Scientist: The target is an acetyltransferase of the GNAT family, and the starting design is a 73-residue minibinder.

Target sequence: MTTVWFYKTFDALSTNQLYQILKLRNEVFVVEQNCPYLDCDNKDQKCDHLWAMINNDIAAYARIVPAGVSFKEVSIGRVLSNPAYRKQKIGRELMRRAVDNIMDQYGAVDIRIGAQLYLKAFYESFGFQQASEEYLEDGIPHIEMLRKPH

Starting binder: DARLLSLMAEAMQTSEDLDFYDEEGFERQYERAAERFLELLRENGVSIDEEEALRRLREYMRFVYRRQGFLAT

The two are predicted to dock like this:
């Protein structure tokens, strides 16, 4: 079983790659979860897209959001781990690759994310630190976190 | 109660990938978080029935884990 990684600008995605990405993102927001926000938020066209394939399935995905789009800083969003690919250390490798690609593309820049509070320690292990007060989104506690280079 | 949710989130902290993709993994995460959650309640002077607190923790964990196939929004 081999994991293959892809990194593409929006315009470099094939139509099938775009469809698979959006399908997985929509599957994560299951109907019972009451998602009041449209997943396709018109930012995808400005983003780079990072994902892993195992067989014909997307196993992990994130988008790299340019500075000035979601935050003043570059951001990582829509971070997904496909539940079907259990016990893989894909989430950590996804984050490592996301940070590495930002460094390759933009150099030593700050990175800001919106994170669920229960993942604070997970993101701290990549150098992120809490950068806002707690807030609720869909009844779930969140914080913004900021990673400085170095 | 936002305070209670924050303590639950703290009890769940780990730097590792979460092992919650099957029931066995969920129970491991729950057992660890439950122990920590009760400590946090005591440390913060929160008065709540222990069984009720743990029921709420389990509900919160199932809600965020079932909703989430991913690690960040």
């Amino acid at each position: 079983m081999t994991t293959v990684w892809f990194y593409k600008t929006f315009d470099a995605l094939s139509t099938n790659q775009l469809y698979q990405i959006l399908k997985l993102r929509n599957e994560v927001f299951v109907v019972e979860q009451n998602c009041p926000y449209l997943d396709c938020d018109n930012k995808d066209q400005k983003c780079d897209h990072l994902w892993a394939m195992i067989n014909n399935d997307i196993a992990a995905y994130a988008r790299i959001v340019p500075a000035g789009v979601s935050f003043k800083e570059v951001s990582i969003g829509r971070v997904l781990s496909n539940p079907a690919y259990r016990k893989q250390k894909i989430g950590r490798e996804l984050m490592r690759r996301a940070v590495d690609n930002i460094m390759d593309q933009y150099g030593a820049v700050d990175i800001r994310i919106g994170a669920q509070l229960y993942l604070k320690a997970f993101y701290e292990s990549f150098g992120f630190q809490q950068a806002s007060e707690e807030y609720l989104e869909d009844g779930i506690p969140h914080i913004e976190m900021l990673r400085k280079p170095h | 109660d936002a305070r209670l949710l924050s303590l639950m989130a703290e009890a769940m902290q780990t730097s590792e990938d979460l092992d919650f993709y099957d029931e066995e993994g969920f129970e491991r995460q729950y057992e660890r978080a439950a122990e920590r959650f009760l400590e946090l309640l005591r440390e913060n002077g929160v008065s709540i029935d222990e069984e009720e607190a743990l029921r709420r923790l389990r509900e919160y964990m199932r809600f965020v884990y079932r909703r989430q196939g991913f690690l960040a929004t």

What is the site like?

Colleague: It includes a hydrophobic helix carrying L117, Y118 and F122, a basic stretch from R86 to R92, and acidic E134 and D138 near I140 and P141. All structures and binding changes here are computed predictions, unconfirmed by measurement.

Scientist: Round 1 mutates the binder with Y21R/Y65V. Y21 rests against target R86, and Y65 against target Y118. Is that favourable or unfavourable for binding?

Colleague: Unfavourable, by prediction, so the starting design remains the template, our best so far. R21 lies along target P83, R86 and K87, while V65 has no lasting contact. Positive charge may suit that basic stretch poorly, though the mutations aren't separated.

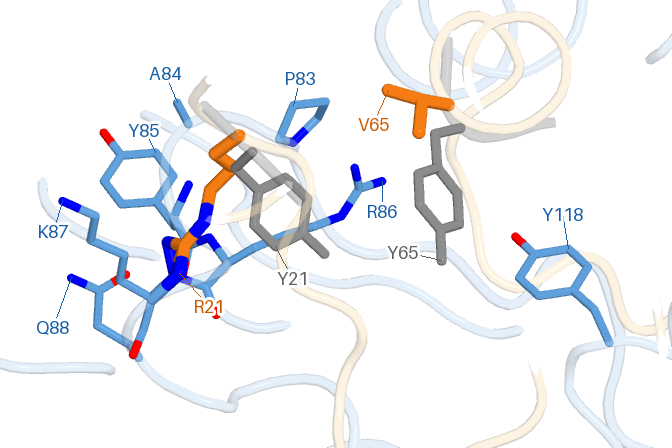
Y21R/Y65V, with old side chains in grey, new ones in orange, and target residues including R86, K87 and Y118 in blue. In every panel, a dashed line is a polar contact in that particular model; the discussion ignores those that don't recur across predictions.

Scientist: Round 2 is E10K/F63K. E10 has no stable partner, and F63 leans on target I140. Would this mature affinity?

Colleague: Yes, predicted affinity matures, and both mutations enter the template. K10 forms a salt bridge with target E134. K63 still meets target I140 and hydrogen-bonds to the D138 backbone. Lysines plausibly complement this acidic patch, but neither can be credited alone.

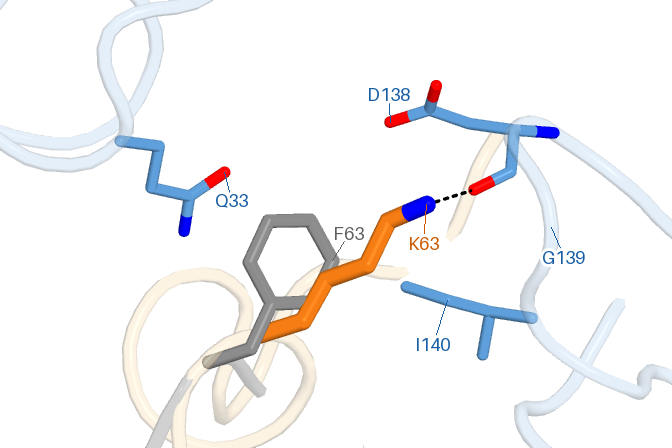
F63K with target Q33, D138, G139 and I140.

Scientist: Round 3 is T14I/L71F. T14 shares a backbone hydrogen bond with target F122. L71 has one with target R78 and nestles among I76, V79 and Y123. Is the pair worth keeping?

Colleague: Not especially; modelled binding barely changes, and the template stands. I14 adds a backbone bond to target Y118, while F71 bonds to target V79 and Y123. The tail seems to trade one set of contacts for a comparable one.

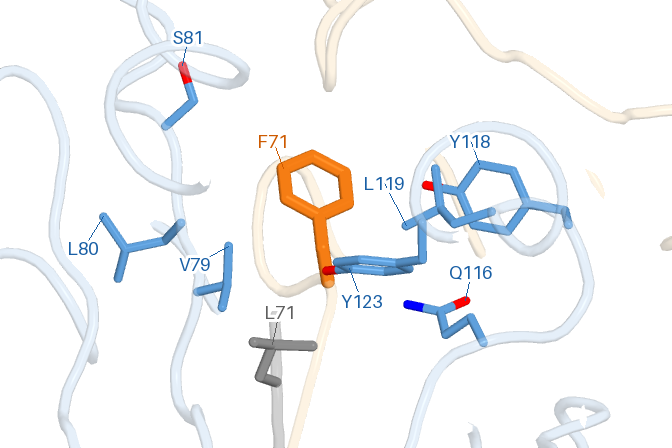
L71F, with the old binder overlaid on the new pose, beside target V79, L80, L119 and Y123.

Scientist: Round 4 is S15A/D17E/L18I/G69S. S15 and D17 contact target R92, with S15 also against A121. L18 grazes target F122, and G69 skims target V79 and L80. Favourable or unfavourable?

Colleague: Favourable in the prediction, and all four join the template. A15 keeps its backbone bond to target R92, E17 bonds to the target backbone at G91 and R92, and I18 meets target Y118. S69 makes only glancing contact. Glutamate's longer reach may help, though its share is unknown.

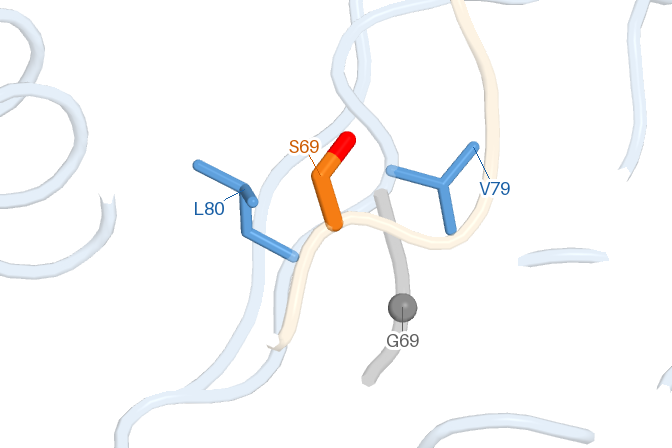
G69S with target V79 and L80.

Scientist: Round 5 is E17L/Y21Q/F70P/A72L. E17 has those backbone bonds, and Y21 lies along target R86, K87 and K89. F70 and A72 brush the target around V79 and R78. Is this affinity-maturing?

Colleague: No, computed affinity erodes, so the template stays. P70 meets target F29, and L72 settles against target I76 and I113. However, L17 loses the hydrogen bonds and Q21 scarcely reaches the basic stretch, which may outweigh the added hydrophobic contact.

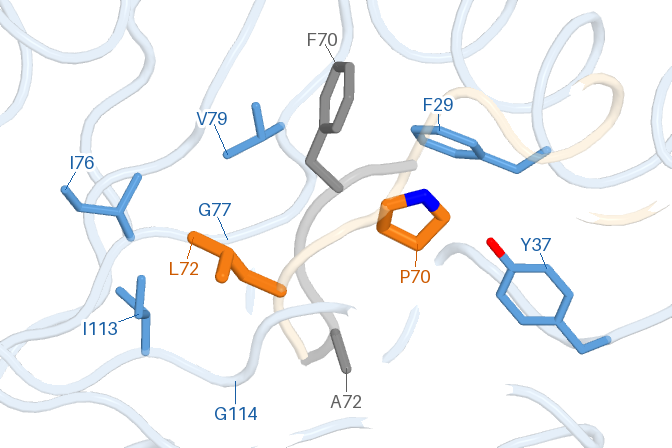
A72L/F70P with target F29, I76, V79 and I113.

Scientist: Round 6 is T14I/S69G. T14 bonds to the target's F122 backbone, and S69 lightly touches target V28, V79 and L80. Would we keep it for binding?

Colleague: No, predicted binding declines. I14 again gains target Y118, but binder E17 loses target G91 and binder I18 loses target Y118. Since T14I was tolerated alongside L71F, I suspect glycine loosens the tail, although neither round isolates it.

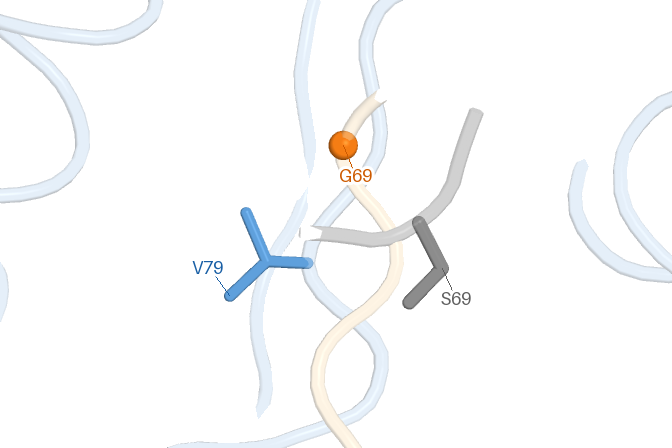
S69G, with the old binder superimposed on the new pose, beside target V79.

Scientist: Round 7 is Y60F/F70R. Y60 grazes target Y118, I140 and P141, and F70 grazes target V79 and Q116. Does it favour binding or disfavour it?

Colleague: Neither; it looks neutral in the model, and the template is unchanged. F60 rests on target P141, while R70 remains loosely engaged. Both old side chains were marginal contacts, so perhaps little was at stake.

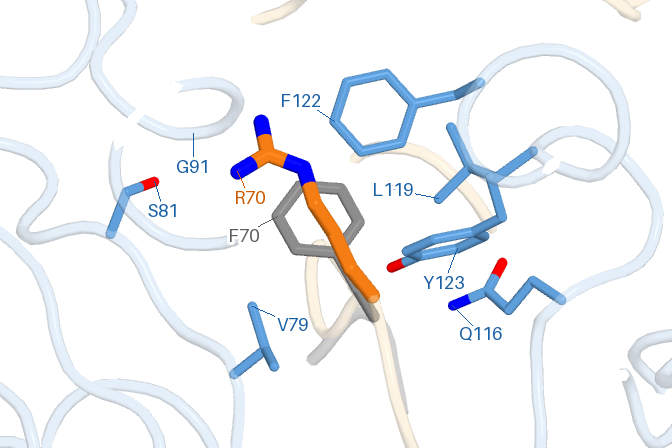
F70R with target V79, Q116 and L119.

Scientist: Round 8 is Q13I/Y21D/V64Y/Q68Y. Q13 bonds to the target's L117 backbone and, like V64, touches target Y118. Y21 and Q68 lean on target R86. Does affinity mature?

Colleague: No, it is predicted to erode, and none is kept. The new tyrosines retain the old partners, but I13 loses the hydrogen bond and D21 only skims target P83. Those losses may be responsible; negative charge evidently doesn't guarantee contact with the basic stretch.

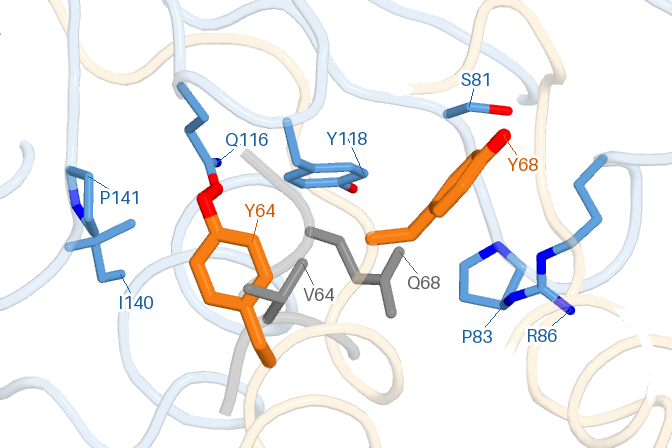
Q68Y/V64Y with target R86, Y118 and I140.

Scientist: Round 9 is A9L/A15L. A9 sits against target L117, Y118 and P141, and A15's backbone bonds to target R92. Is it worth adopting?

Colleague: No, expected binding declines sharply. The binder shifts position, L9 hardly reaches target Y118, and L15 has no lasting contact. Binder L5 and S6 also lose target P141 and E134. Leucine is probably too bulky at one or both positions.

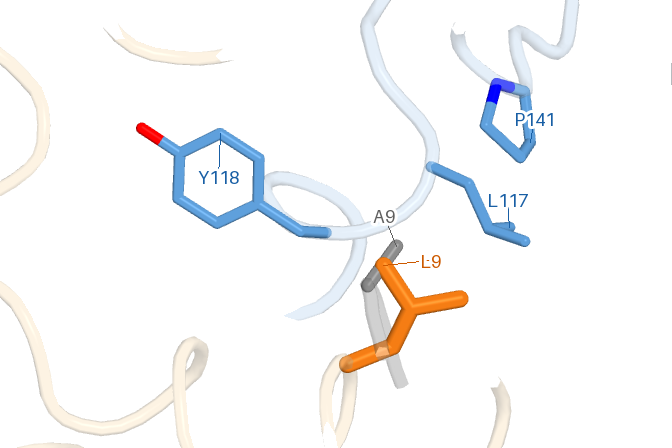
A9L with target L117, Y118 and P141.

Scientist: Round 10 is A9D/A15V, replacing the same alanines, by target Y118 and R92 respectively. Favourable or unfavourable?

Colleague: Strongly unfavourable, as computed, so the alanines stay. V15 keeps the backbone bond, but D9 retains only target L117, and binder K10 loses its salt bridge. Burying a carboxylate against a hydrophobic surface is a likely cost, though valine may contribute.

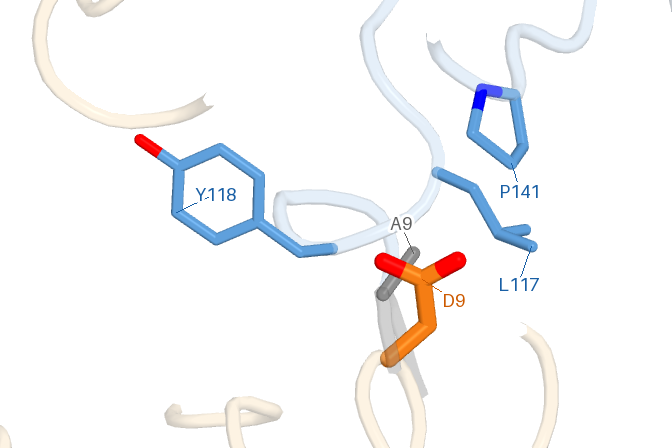
A9D with target L117, Y118 and P141.

Scientist: Round 11 is A15E/R67H. A15 bonds to target R92, while R67 forms a salt bridge with target D138 and touches I140. Would that count as affinity maturation?

Colleague: No, modelled affinity erodes, and the template holds. E15 keeps the backbone bond and adds target A121. H67 touches target Q33 and I140 without the salt bridge. Histidine, shorter and mostly uncharged, may be a poor substitute there, but E15 could also be at fault.

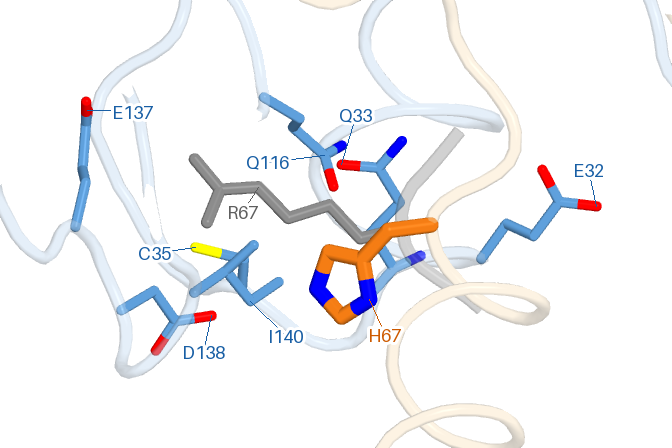
R67H with target Q33, D138 and I140.

Scientist: Round 12 is Q13A/K63I. Q13 and K63 hydrogen-bond to the target backbone at L117 and D138 respectively. Would these be worth keeping?

Colleague: No, binding is predicted to decline. A13 makes a backbone bond to target A121 instead, and I63 only brushes target I140. Binder T14 and A15 lose their backbone bonds too, suggesting that glutamine helps position this loop.

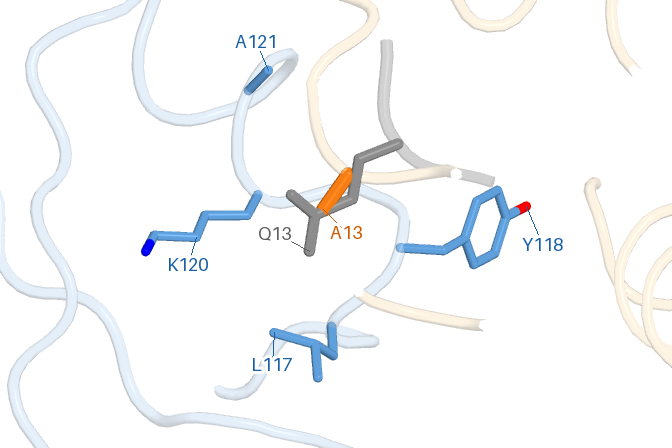
Q13A with target L117, Y118, K120 and A121.

Scientist: Round 13 is Y21I/K63L. Y21 lies along the basic stretch and bonds to the target's R86 backbone; K63 engages target D138 and I140. Is this favourable for binding?

Colleague: The prediction is unfavourable, so neither is adopted. I21 still touches target R86 and K87 but lacks the hydrogen bond, and L63 has no steady partner. Purely hydrocarbon side chains may give up useful polar contacts here.

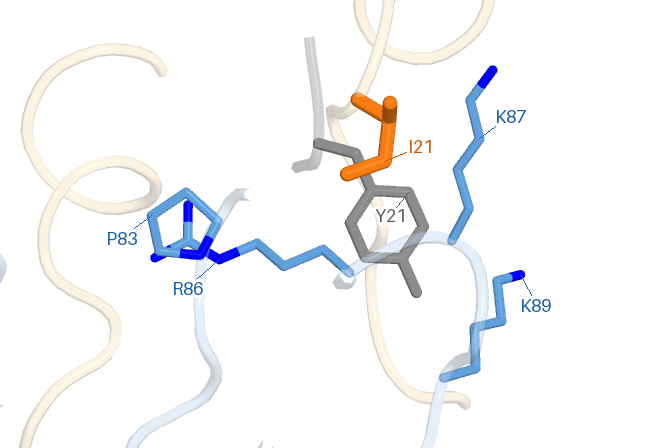
Y21I with target P83, R86, K87 and K89.

Scientist: Round 14 is L5F/S6V/E17W/F70L. L5 touches target P141, S6 bonds to target E134, E17 bonds to target G91 and R92, and F70 grazes target V79. Does this mature affinity?

Colleague: No, predicted affinity erodes greatly, and the template remains. F5 and L70 sit much like their predecessors, but V6 and W17 lose the hydrogen bonds, with W17 merely skimming target L119. Those polar losses are the likeliest explanation.

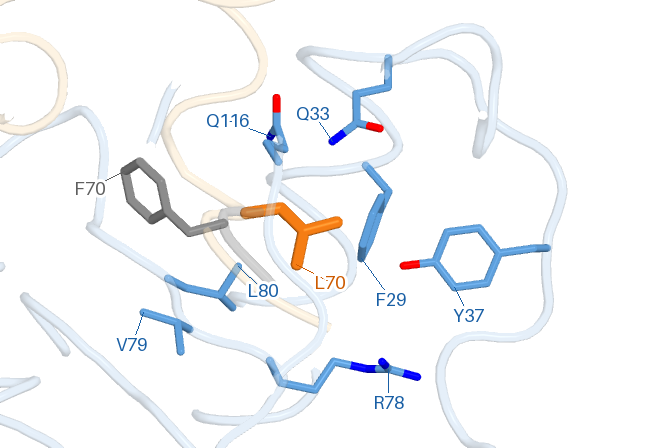
F70L with target V79, L80 and Q116.

Scientist: Round 15 is K10R/K63V. K10 touches target L117 and pairs with E134, and K63 engages target D138 and I140. Is it worth taking forward?

Colleague: Not especially; computed binding barely changes, so the lysines stay. R10 loses the salt bridge, and V63 keeps only target I140. The contacts don't explain this tolerance, which warns against treating either lysine as essential.

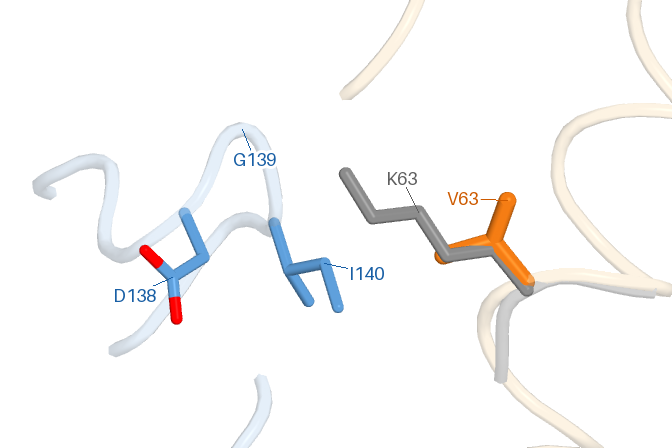
K63V with target D138, G139 and I140.

Scientist: Round 16 is T14L/L71A. T14 bonds to the target's F122 backbone, and L71 rests on target V79. Favourable or unfavourable?

Colleague: Very unfavourable in the model, and both are dropped. A71 still contacts target V79 and adds Y123, but L14 disengages, and binder Q13 and A15 lose their bonds to target L117 and R92. Disruption of that loop seems likely, though the smaller side chain at 71 may also matter.

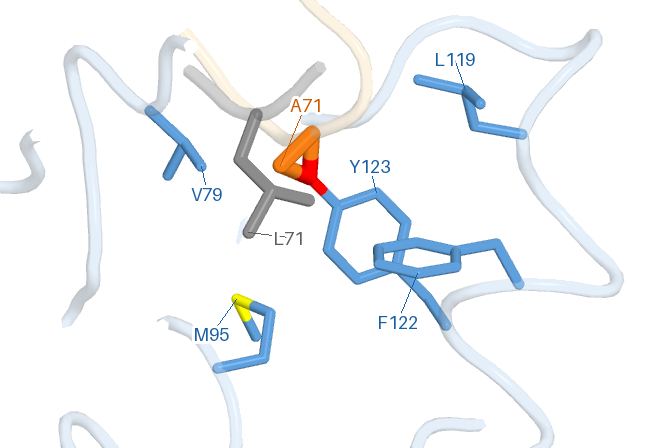
L71A, with the old binder overlaid on the new pose, beside target V79, F122 and Y123.

Scientist: Round 17 is F20L/Y65R. Neither residue has a persistent target contact in this template. Would this be affinity-maturing?

Colleague: Yes, predicted affinity matures, and this becomes the template. Neither new side chain holds onto the target, while binder Y21 gains a hydrogen bond to target E32 and leaves K87 and K89. The effect may be indirect, through the binder's shape; the contacts don't settle it.

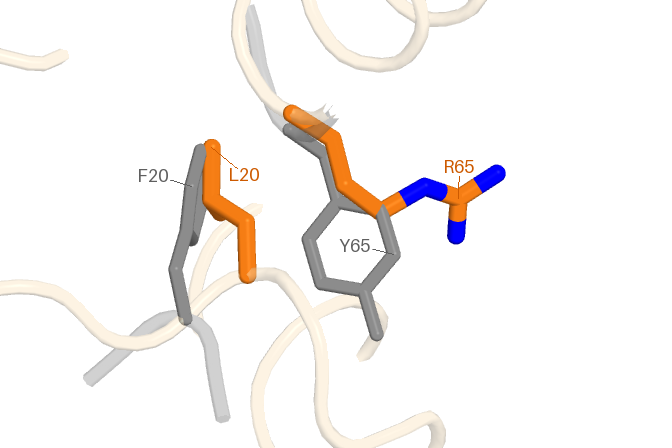
F20L/Y65R, with no target residue near enough to be drawn.

Scientist: Which design is best overall?

Colleague: The one from round 17, carrying E10K/S15A/D17E/L18I/F20L/F63K/Y65R/G69S. It is predicted to bind far better than the start, and its interface is modelled with confidence.

Final binder: DARLLSLMAKAMQTAEEIDLYDEEGFERQYERAAERFLELLRENGVSIDEEEALRRLREYMRKVRRRQSFLAT

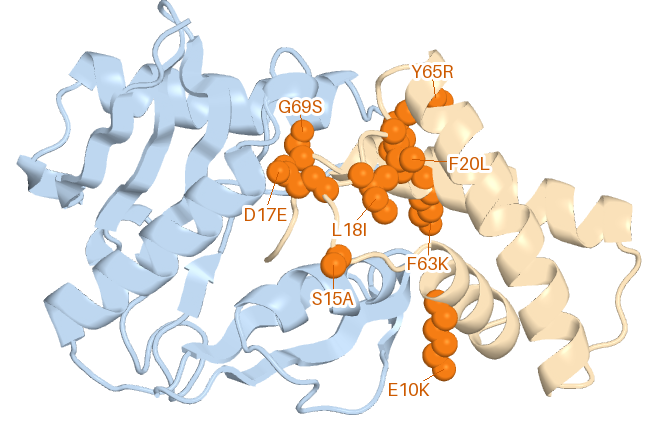
The final complex, with the target in pale blue, the binder in pale orange and side chains that differ from the start as orange spheres.

Scientist: So what does this target want from a binder?

Colleague: Mutations always came in groups, so individual preferences are inferences. The predictions favour a close hydrophobic fit around target L117, Y118 and P141, supplied by binder L5, a small A9, M12, I18 and V64. They favour a loop held by hydrogen bonds, with Q13 and E17 reaching the target backbone, T14 and A15 bonding through their own backbones, and aromatic Y21 against target R86.

At the acidic patch, they favour polar or positive partners, such as binder S6 for target E134 and binder R67 for target D138, while K10 and K63 look more replaceable. The binder's tail, from S69 to T73, adds packing and backbone bonds around target R78, V79 and G114.

The changes to avoid, on these predictions, are bulk or charge at binder positions 9 and 15, hydrophobic replacements for Q13 or E17, loss of tyrosine at 21, and anything that pulls the loop around T14 away from the target.